Q: The target is the protein with UniProt accession Q56419.

Target sequence: MEGRTLEEVQEEVFKRHGVLVPKKELEDLAKALEEAGLLLTEKVEARLKEEEEKLKRERPMRLAGLSYPEGEREARAFLEAFRASYPGEGEEARVLLMPHLEPSRVPEVYGAALAALEKTPPPERIYLVGVAHRPLKEKAAALPVPFQTPFGPALPDLPALQALDALLPFELFNTPLAFREEHSLELPLFFLKGRFPEARVLPLLVARRSPELGEALKVVLRDFPGLLVLAVDLSHVGPRFGDTPLTRTLAEEARRRDLGFLERLAEGEPEAALAFLGANPTRIDGVEVVASLLPLLRERKGKVLAHRLDLEAPTLSAVGAGTLVL

Starting binder: SPIEEAKRLIEEAIRLAQEGREEEALEKLKEAIKILIENGASPEEVAEIAFRAAMELVRRGAPPELILRLAKEVARAAEEAGASPETVQKIAIEAYDRIREEVG

Predicted structure:
């Protein structure tokens, strides 16, 4: 009963259906619906608390059998197929930008990431920075638990995570439930864990620009060296994202925008890359991540290895994905 | 003076930590830091105080997690005393850097 009086509801029912329902019966019905809604809410809250407690111990695979194989042998064959889809050679990365879009949609872009990892000495740890698709309590968050993969658990780097938390003006370990279904970590992690099975991981999410995260990570990376991975997609265009239907002209503009952004990052000019996009973060998925990590991207030159604007014909929409090494 | 009161609280915090009364020590340190910030102490001055307390805990053989907790509680005390998020982080980084330089 959305703010209407019971008398107003009674009058509407009579007007529409010719039935006068006594006020007492409407009151009883309203009370029963409210009580049932309270019980449903309590069950949902209890389940969420239970899931949250489980996530304080481990993060299970959610996309095995959907986006990648569940079995280790099949998962290794999957990695090799993706590497083969990119015929080029990679370059050593200290920073790797890679997508989190569904892998089968952009196989050569993930293949380029694998090619870069082939040239990269196995790191002791990986700073994996994804995009929060669910709200966070703070600007950024981490989940300091093993993430399950077909290659075994990706173990957290607890000392580095604790140091990072200590250097932030907010609690880093703040929203476990946001990690439950977060594909921007799970999909890249599959590829990273498959190539670096001994590396520990710092699984991080950014919801909003956090300059504090970049300053803290600069300090932590100095003392806990590792591979920095930005797990971000690029342009989002078309009706699925609240835009007009994709046209050839709009697709060409999106490709230029993506490549212009990546190229400026490759020149070590992350502020120029952001300025090139303007102030519209809905055009590029990863803007909040890049804007948070400026201290780690400045003056670091590199190369764009791959890009694809993945066209979604049924929705007249597209998503860009790229691979950049710095 | 407020600065002499803060110094006294820090000395008391160190004594409490040496006696294994770590929670009471942290509370005294937080109080000292609030007084210093409220009286215009710079981030560098606050970081120096945190560093000195941390080094006494290291000498006592305090576990590493207590040292990191100290850094976080110093930052929290600064925030409670009205420091900006930028100032809070600067204090935490300065203290962390000095501790790392001393212990490796």
């Amino acid at each position: 009963m959305e703010g209407r009086t019971l008398e107003e509801v009674q009058e509407e029912v009579f007007k529409r259906h010719g039935v006068l329902v006594p006020k007492k019966e409407l009151e009883d019905l309203a009370k029963a619906l409210e009580e049932a809604g309270l019980l449903l809410t309590e069950k949902v809250e209890a389940r969420l608390k239970e899931e949250e407690e489980k996530l304080k111990r481990e993060r299970p695979m959610r996309l095995a059998g959907l986006s990648y194989p569940e079995g280790e042998r099949e998962a290794r064959a999957f990695l090799e197929a993706f590497r083969a889809s990119y015929p080029g050679e990679g370059e050593e990365a200290r920073v790797l930008l890679m997508p989190h879009l569904e892998p089968s949609r952009v196989p050569e872009v993930y293949g380029a990431a694998l090619a870069a990892l082939e040239k990269t000495p196995p790191p002791e740890r990986i700073y994996l920075v994804g995009v929060a698709h669910r709200p966070l309590k703070e600007k950024a968050a981490a989940l300091p638990v093993p993430f399950q993969t077909p290659f075994g658990p990706a173990l957290p780097d607890l000392p580095a995570l604790q140091a990072l938390d200590a250097l932030l003006p907010f609690e880093l370990f703040n929203t476990p439930l946001a990690f439950r279904e977060e594909h921007s970590l799970e999909l890249p992690l599959f590829f990273l864990k498959g190539r670096f099975p001994e590396a520990r991981v710092l699984p991080l999410l950014v919801a909003r620009r956090s300059p504090e995260l970049g300053e803290a990570l600069k300090v932590v990376l100095r003392d806990f060296p590792g591979l920095l991975v930005l797990a971000v997609d690029l342009s989002h265009v078309g009706p699925r994202f609240g835009d007009t239907p994709l046209t050839r002209t709009l697709a060409e503009e999106a490709r230029r925008r993506d490549l212009g952004f990546l190229e400026r990052l490759a020149e070590g000019e992350p502020e120029a890359a952001l300025a090139f996009l303007g102030a519209n973060p809905t055009r590029i998925d990863g803007v909040e991540v890049v804007a948070s990590l400026l201290p780690l991207l400045r003056e670091r030159k590199g190369k764009v290895l791959a890009h694809r604007l993945d066209l979604e014909a049924p929705t007249l929409s597209a998503v860009g994905a790229g691979t950049l090494v710095l | 003076s407020p600065i002499e009161e803060a110094k006294r609280l820090i000395e008391e915090a160190i004594r409490l930590a040496q006696e294994g009364r770590e929670e009471e020590a942290l509370e005294k340190l937080k109080e000292a830091i609030k007084i210093l910030i409220e009286n215009g102490a710079s981030p560098e001055e606050v970081a120096e105080i945190a560093f000195r307390a941390a080094m006494e805990l290291v000498r006592r053989g305090a576990p590493p997690e207590l040292i990191l907790r100290l850094a976080k509680e110093v930052a929290r005390a600064a925030e409670e005393a009205g420091a900006s998020p930028e100032t809070v982080q600067k204090i935490a980084i300065e203290a962390y850097d000095r501790i790392r330089e001393e212990v490796g």

All structures and binding changes here are computed predictions, not laboratory measurements.

How does the binder fare with L68S and A92W? Its Leu68 rests against target Gln162, and its Ala92 against target Leu167.

A: It is predicted to fare worse, so the starting binder remains the reference, the best design so far. No reliable pose emerges. Serine may give up packing, or tryptophan may crowd the interface.

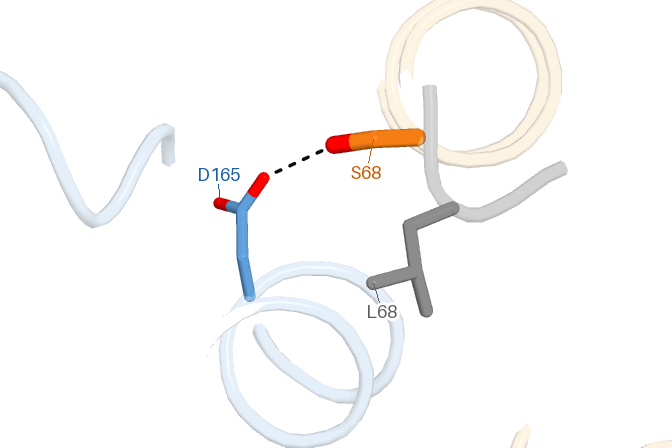
L68S near target Asp165, with the old binder overlaid on the new pose (old side chain gray, new orange, target blue). Throughout, dashed lines are the polar contacts of just the one model drawn; a bond that most other predictions lack is treated as absent in the text.

Q: What do P85I and I93Y do to affinity? Binder Pro85 and Ile93 touch target Pro169 and Val219, respectively.

A: They lower predicted affinity. The binder's placement is uncertain, so contacts cannot show which mutation is responsible.

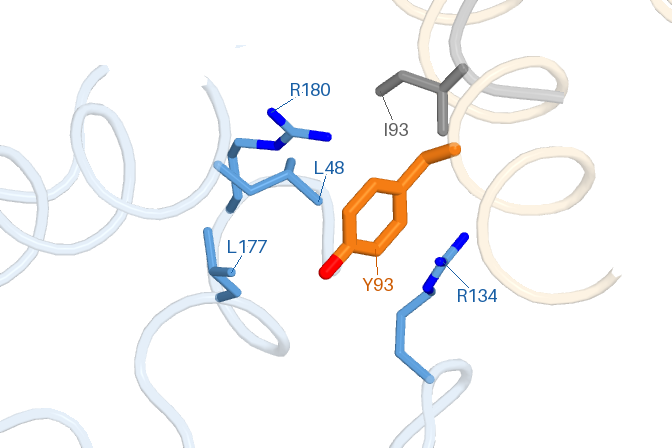
I93Y with target Leu48, Arg134, Leu177 and Arg180, the old binder overlaid on the new pose.

Q: Are A71V and Q89L an improvement? Binder Ala71 has no steady contact, while Gln89 hydrogen-bonds to the target backbone at Leu167 and Glu212.

A: Yes, a predicted improvement, and this becomes the reference. Leu89 trades those bonds for packing on target Glu215. Val71 grazes target Ala166, which binder Leu68 and Lys72 now also touch. Closer packing there may outweigh the lost bonds.

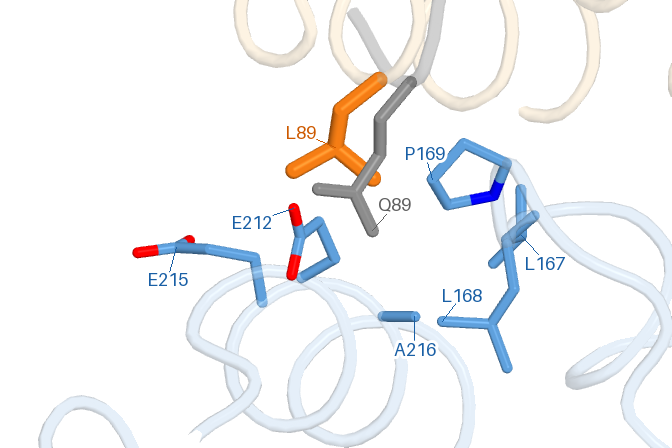
Q89L with target Leu167, Glu212 and Glu215.

Q: Does A75V enhance binding? Binder Ala75 makes no consistent target contact.

A: No, predicted binding is greatly diminished, and no dependable pose is found. Perhaps this helix position lacks room for a branched side chain.

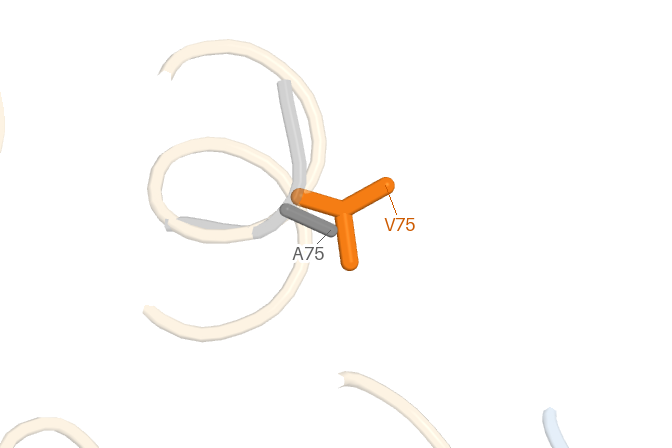
A75V, the old binder overlaid on the new pose, with no target residue near enough to draw.

Q: How does L89R fare, given that binder Leu89 lies against target Glu215?

A: About equally in the prediction, so the reference stays. Arginine also packs against target Glu215 but gains no salt bridge, which may be why its charge adds little.

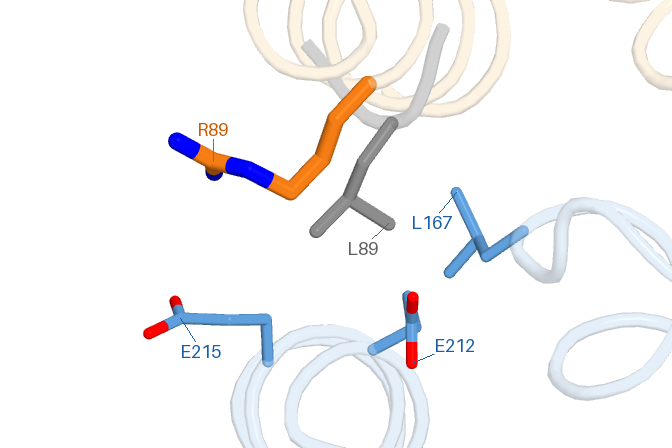
L89R with target Leu167, Glu212 and Glu215.

Q: Tell me what L68Y and L89W do to affinity. Binder Leu68 touches target Gln162, Ala163 and Ala166, and Leu89 touches target Glu215.

A: They sharply lower modelled affinity, leaving no trustworthy pose. One or both aromatic rings may be too bulky against the target's helices.

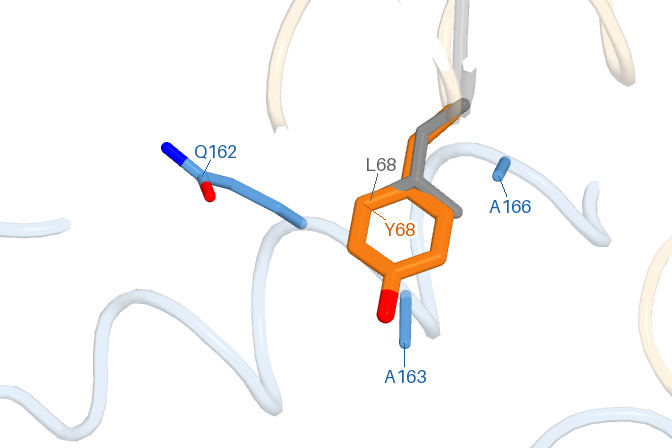
L68Y with target Gln162, Ala163 and Ala166.

Q: Do P85R and L89Q improve on the reference? Binder Pro85 only brushes target Glu212, and Leu89 still meets target Glu215.

A: Yes, a large predicted improvement, giving a new reference. Arg85 forms a salt bridge with target Glu138, Gln89 regains its backbone hydrogen bonds, and both pack on target Pro169. Glutamine's amide can both donate and accept hydrogen bonds, which probably suits exposed backbone, though either mutation could drive the gain.

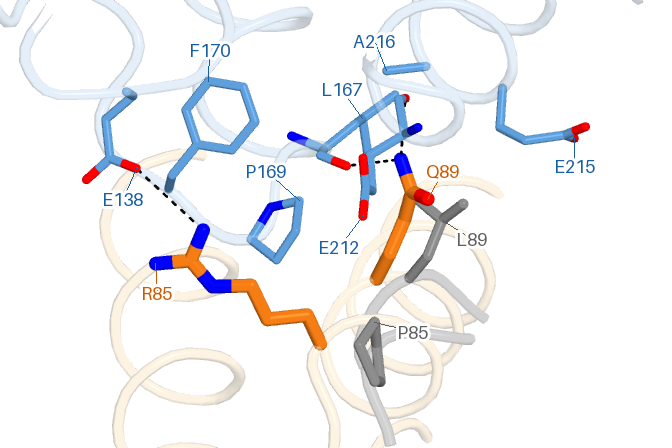
L89Q and P85R with target Glu138, Leu167, Pro169 and Glu212.

Q: Is binding enhanced by R76N and E79F? Binder Arg76 forms a salt bridge with target Glu171, and Glu79 skims target Pro169.

A: No, predicted binding is essentially unaltered, and neither is kept. Asn76 scarcely reaches target Glu171, and Phe79 finds no steady partner. Binder Arg85 swaps its salt bridge for a hydrogen bond to target Pro169's backbone. Both bridges therefore seem dispensable here.

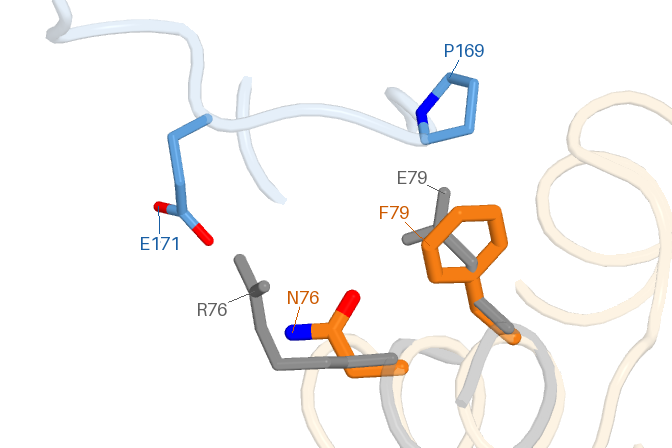
R76N and E79F with target Pro169 and Glu171.

Q: How do R85P and E86D fare? Binder Arg85 engages target Glu138 and Pro169, while binder Glu86 has no steady partner.

A: About equally by prediction, so the reference holds. Proline keeps the packing on target Pro169, and Asp86 stays unengaged. This suggests that the earlier large gain owes more to binder Gln89 than to Arg85.

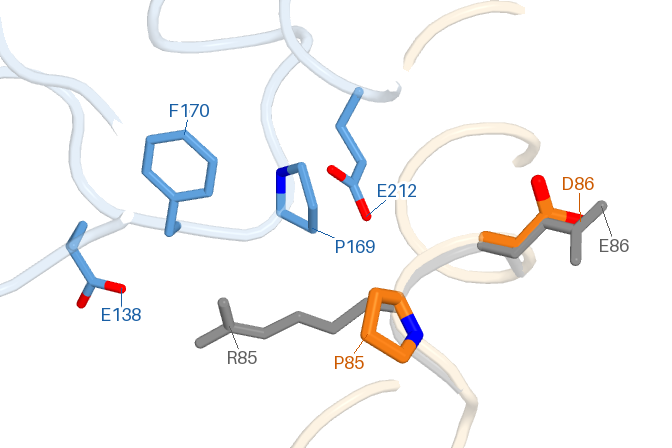
R85P and E86D with target Glu138, Pro169 and Glu212.

Q: What do V71S and A92V do to affinity? In this reference, binder Val71 has no stable contact, and Ala92 sits against target Leu167.

A: Computed affinity falls steeply, with no settled pose. Valine may overfill a snug site, as tryptophan might have, or polar serine may weaken the binder's own packing.

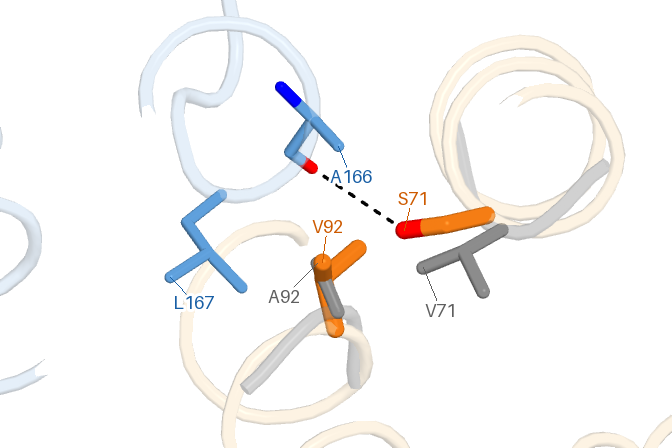
A92V and V71S with target Ala166 and Leu167.

Q: Are R85P and I93L an improvement? Binder Arg85 contacts target Glu138 and Pro169, and binder Ile93 contacts target Leu167 and Val219.

A: No, they are predicted to be roughly equal to the reference, which stands. Pro85 and Leu93 keep those nonpolar partners, so a hydrophobic side chain of similar size apparently suffices at 93.

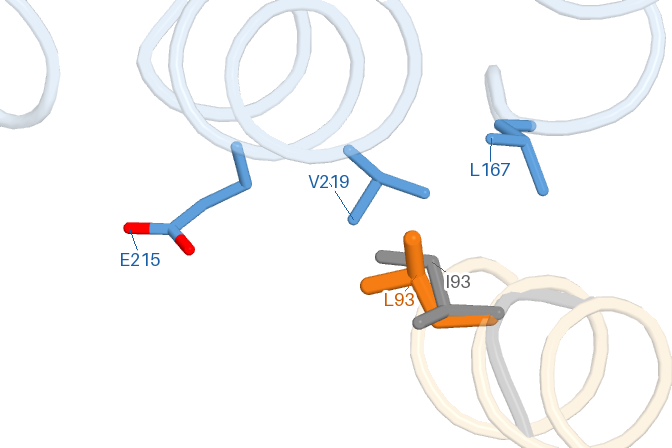
I93L with target Leu167, Glu215 and Val219.

Q: Do E79K and R85P enhance binding? Binder Glu79 just reaches target Pro169, which Arg85 packs against while pairing with target Glu138.

A: Yes, predicted binding is enhanced, and both carry forward. Lys79 hydrogen-bonds to the backbone of target Pro169, while Pro85 packs on that residue. Other designs with R85P come out level, so lysine, able to donate a hydrogen bond to a carbonyl, is the likelier contributor.

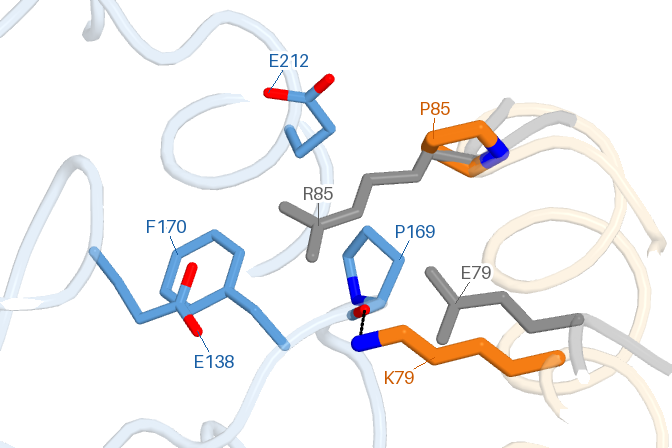
R85P and E79K with target Glu138, Pro169 and Phe170.

Q: How do K79E and I93V fare? Binder Lys79 makes that backbone bond, and Ile93 leans on target Leu167 and Val219.

A: Worse, according to the prediction. Glu79 loses the bond, the shorter Val93 hardly reaches either partner, and binder Arg76 loses its salt bridge. Any of these could contribute.

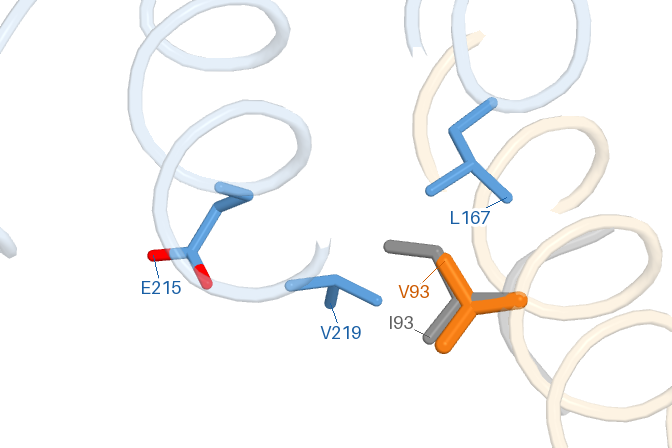
I93V with target Leu167, Glu215 and Val219.

Q: What do L68Y, K79E and Q89R do to affinity? Binder Leu68 touches target Gln162 and Ala163. Binder Lys79 bonds to the target backbone at Pro169, as Gln89 does at Leu167 and Glu212.

A: They greatly lower expected affinity. Tyr68 additionally reaches target Phe224, but Glu79 and Arg89 hold no steady contacts, and binder Pro85 and Val88 leave target Pro169. Extra aromatic contact apparently cannot replace the hold on that loop.

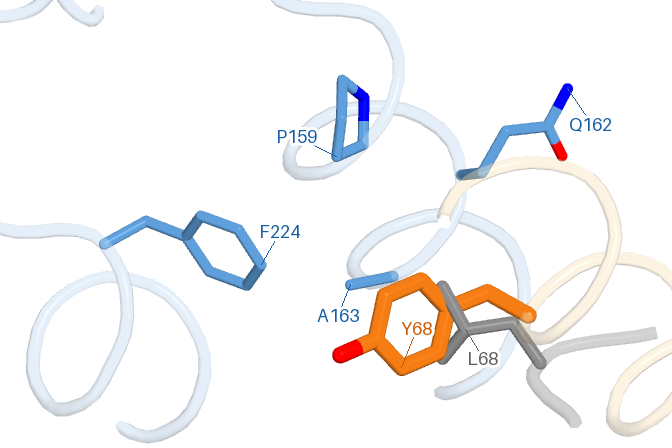
L68Y with target Pro159, Gln162, Ala163 and Phe224.

Q: Starting from those same contacts of binder Leu68, Lys79 and Gln89, are L68Y, K79R and Q89I an improvement?

A: No, a large predicted step backward, without a reliable pose. Isoleucine's side chain cannot make glutamine's hydrogen bonds. Each design with Tyr68 does far worse, but each also changes position 89, so the blame remains unclear.

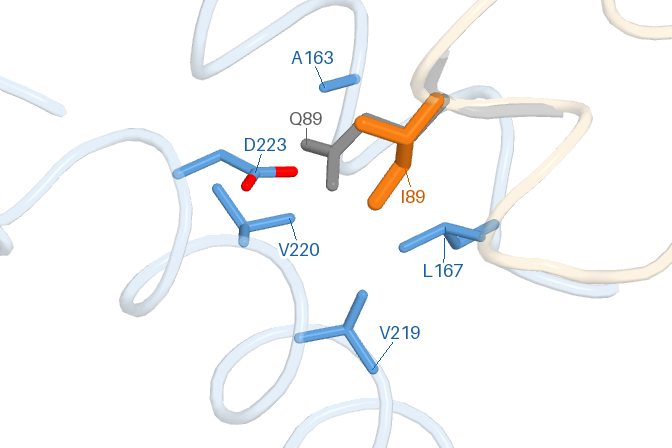
Q89I with target Leu167, Val219 and Asp223, the old binder overlaid on the new pose.

Q: Is binding enhanced by K79E and Q89F, which replace those two partners of the target backbone?

A: No, modelled binding is greatly diminished, and the placement is uncertain. Losing both residues' hydrogen bonds is a plausible cause, as is phenylalanine's bulk.

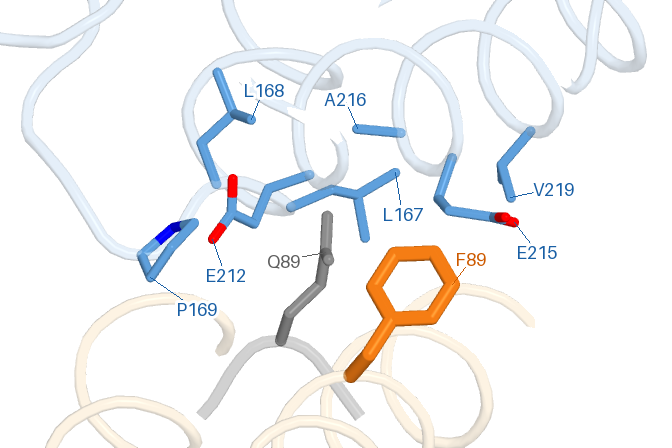
Q89F with target Leu167, Pro169, Glu212 and Glu215.

Q: How do A75G and K79E fare? Binder Ala75 has no lasting contact, and Lys79 bonds to target Pro169's backbone.

A: They are predicted to fare better, making this the reference. Gly75 has no steady contact either, and Glu79 merely grazes target Pro169, so contacts do not explain the gain. Given valine's poor showing at 75, a smaller residue may let the helix settle closer.

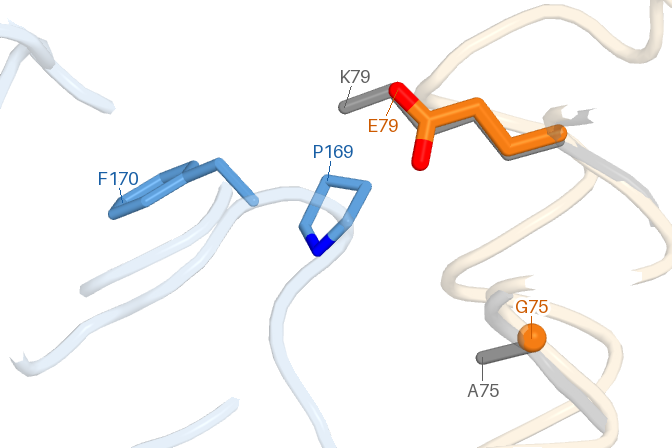
K79E and A75G with target Pro169 and Phe170.

Q: Which design is best overall?

A: That one, predicted to bind far better than the start while differing only by A71V and A75G: SPIEEAKRLIEEAIRLAQEGREEEALEKLKEAIKILIENGASPEEVAEIAFRAAMELVRRGAPPELILRLVKEVGRAAEEAGASPETVQKIAIEAYDRIREEVG

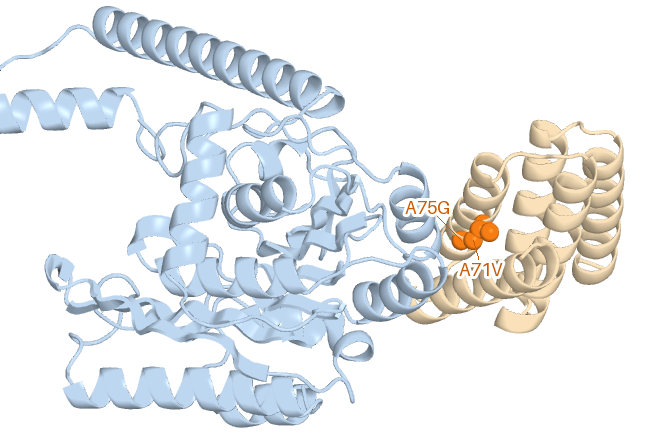
The final complex, with the target pale blue, the binder pale orange and side chains that differ from the start as orange spheres.

Q: What does this target want from a binder?

A: The predictions favor two closely fitting helices with compact nonpolar side chains. Binder Leu68 and Val71 cover target Gln162, Ala163 and Ala166. Binder Pro85 and Val88 meet target Pro169, while Ala92 and isoleucine or leucine at 93 cover target Leu167 and Val219.

Among polar contacts, they favor glutamine at 89, bonding to the target backbone. Binder Lys72 grips target Asp165 and nearby backbone, Tyr96 and Arg100 engage target Asp223, and Asp97 pairs with target Arg222, though these four are never mutated. Binder positions 76, 79, 85 and 86 appear more tolerant.

The predictions also favor a very small residue at 75 and disfavor valine there. On the less certain evidence of combined mutations, they argue against serine or tyrosine at 68, serine at 71, aromatics at 89, larger residues at 92, and valine or tyrosine at 93.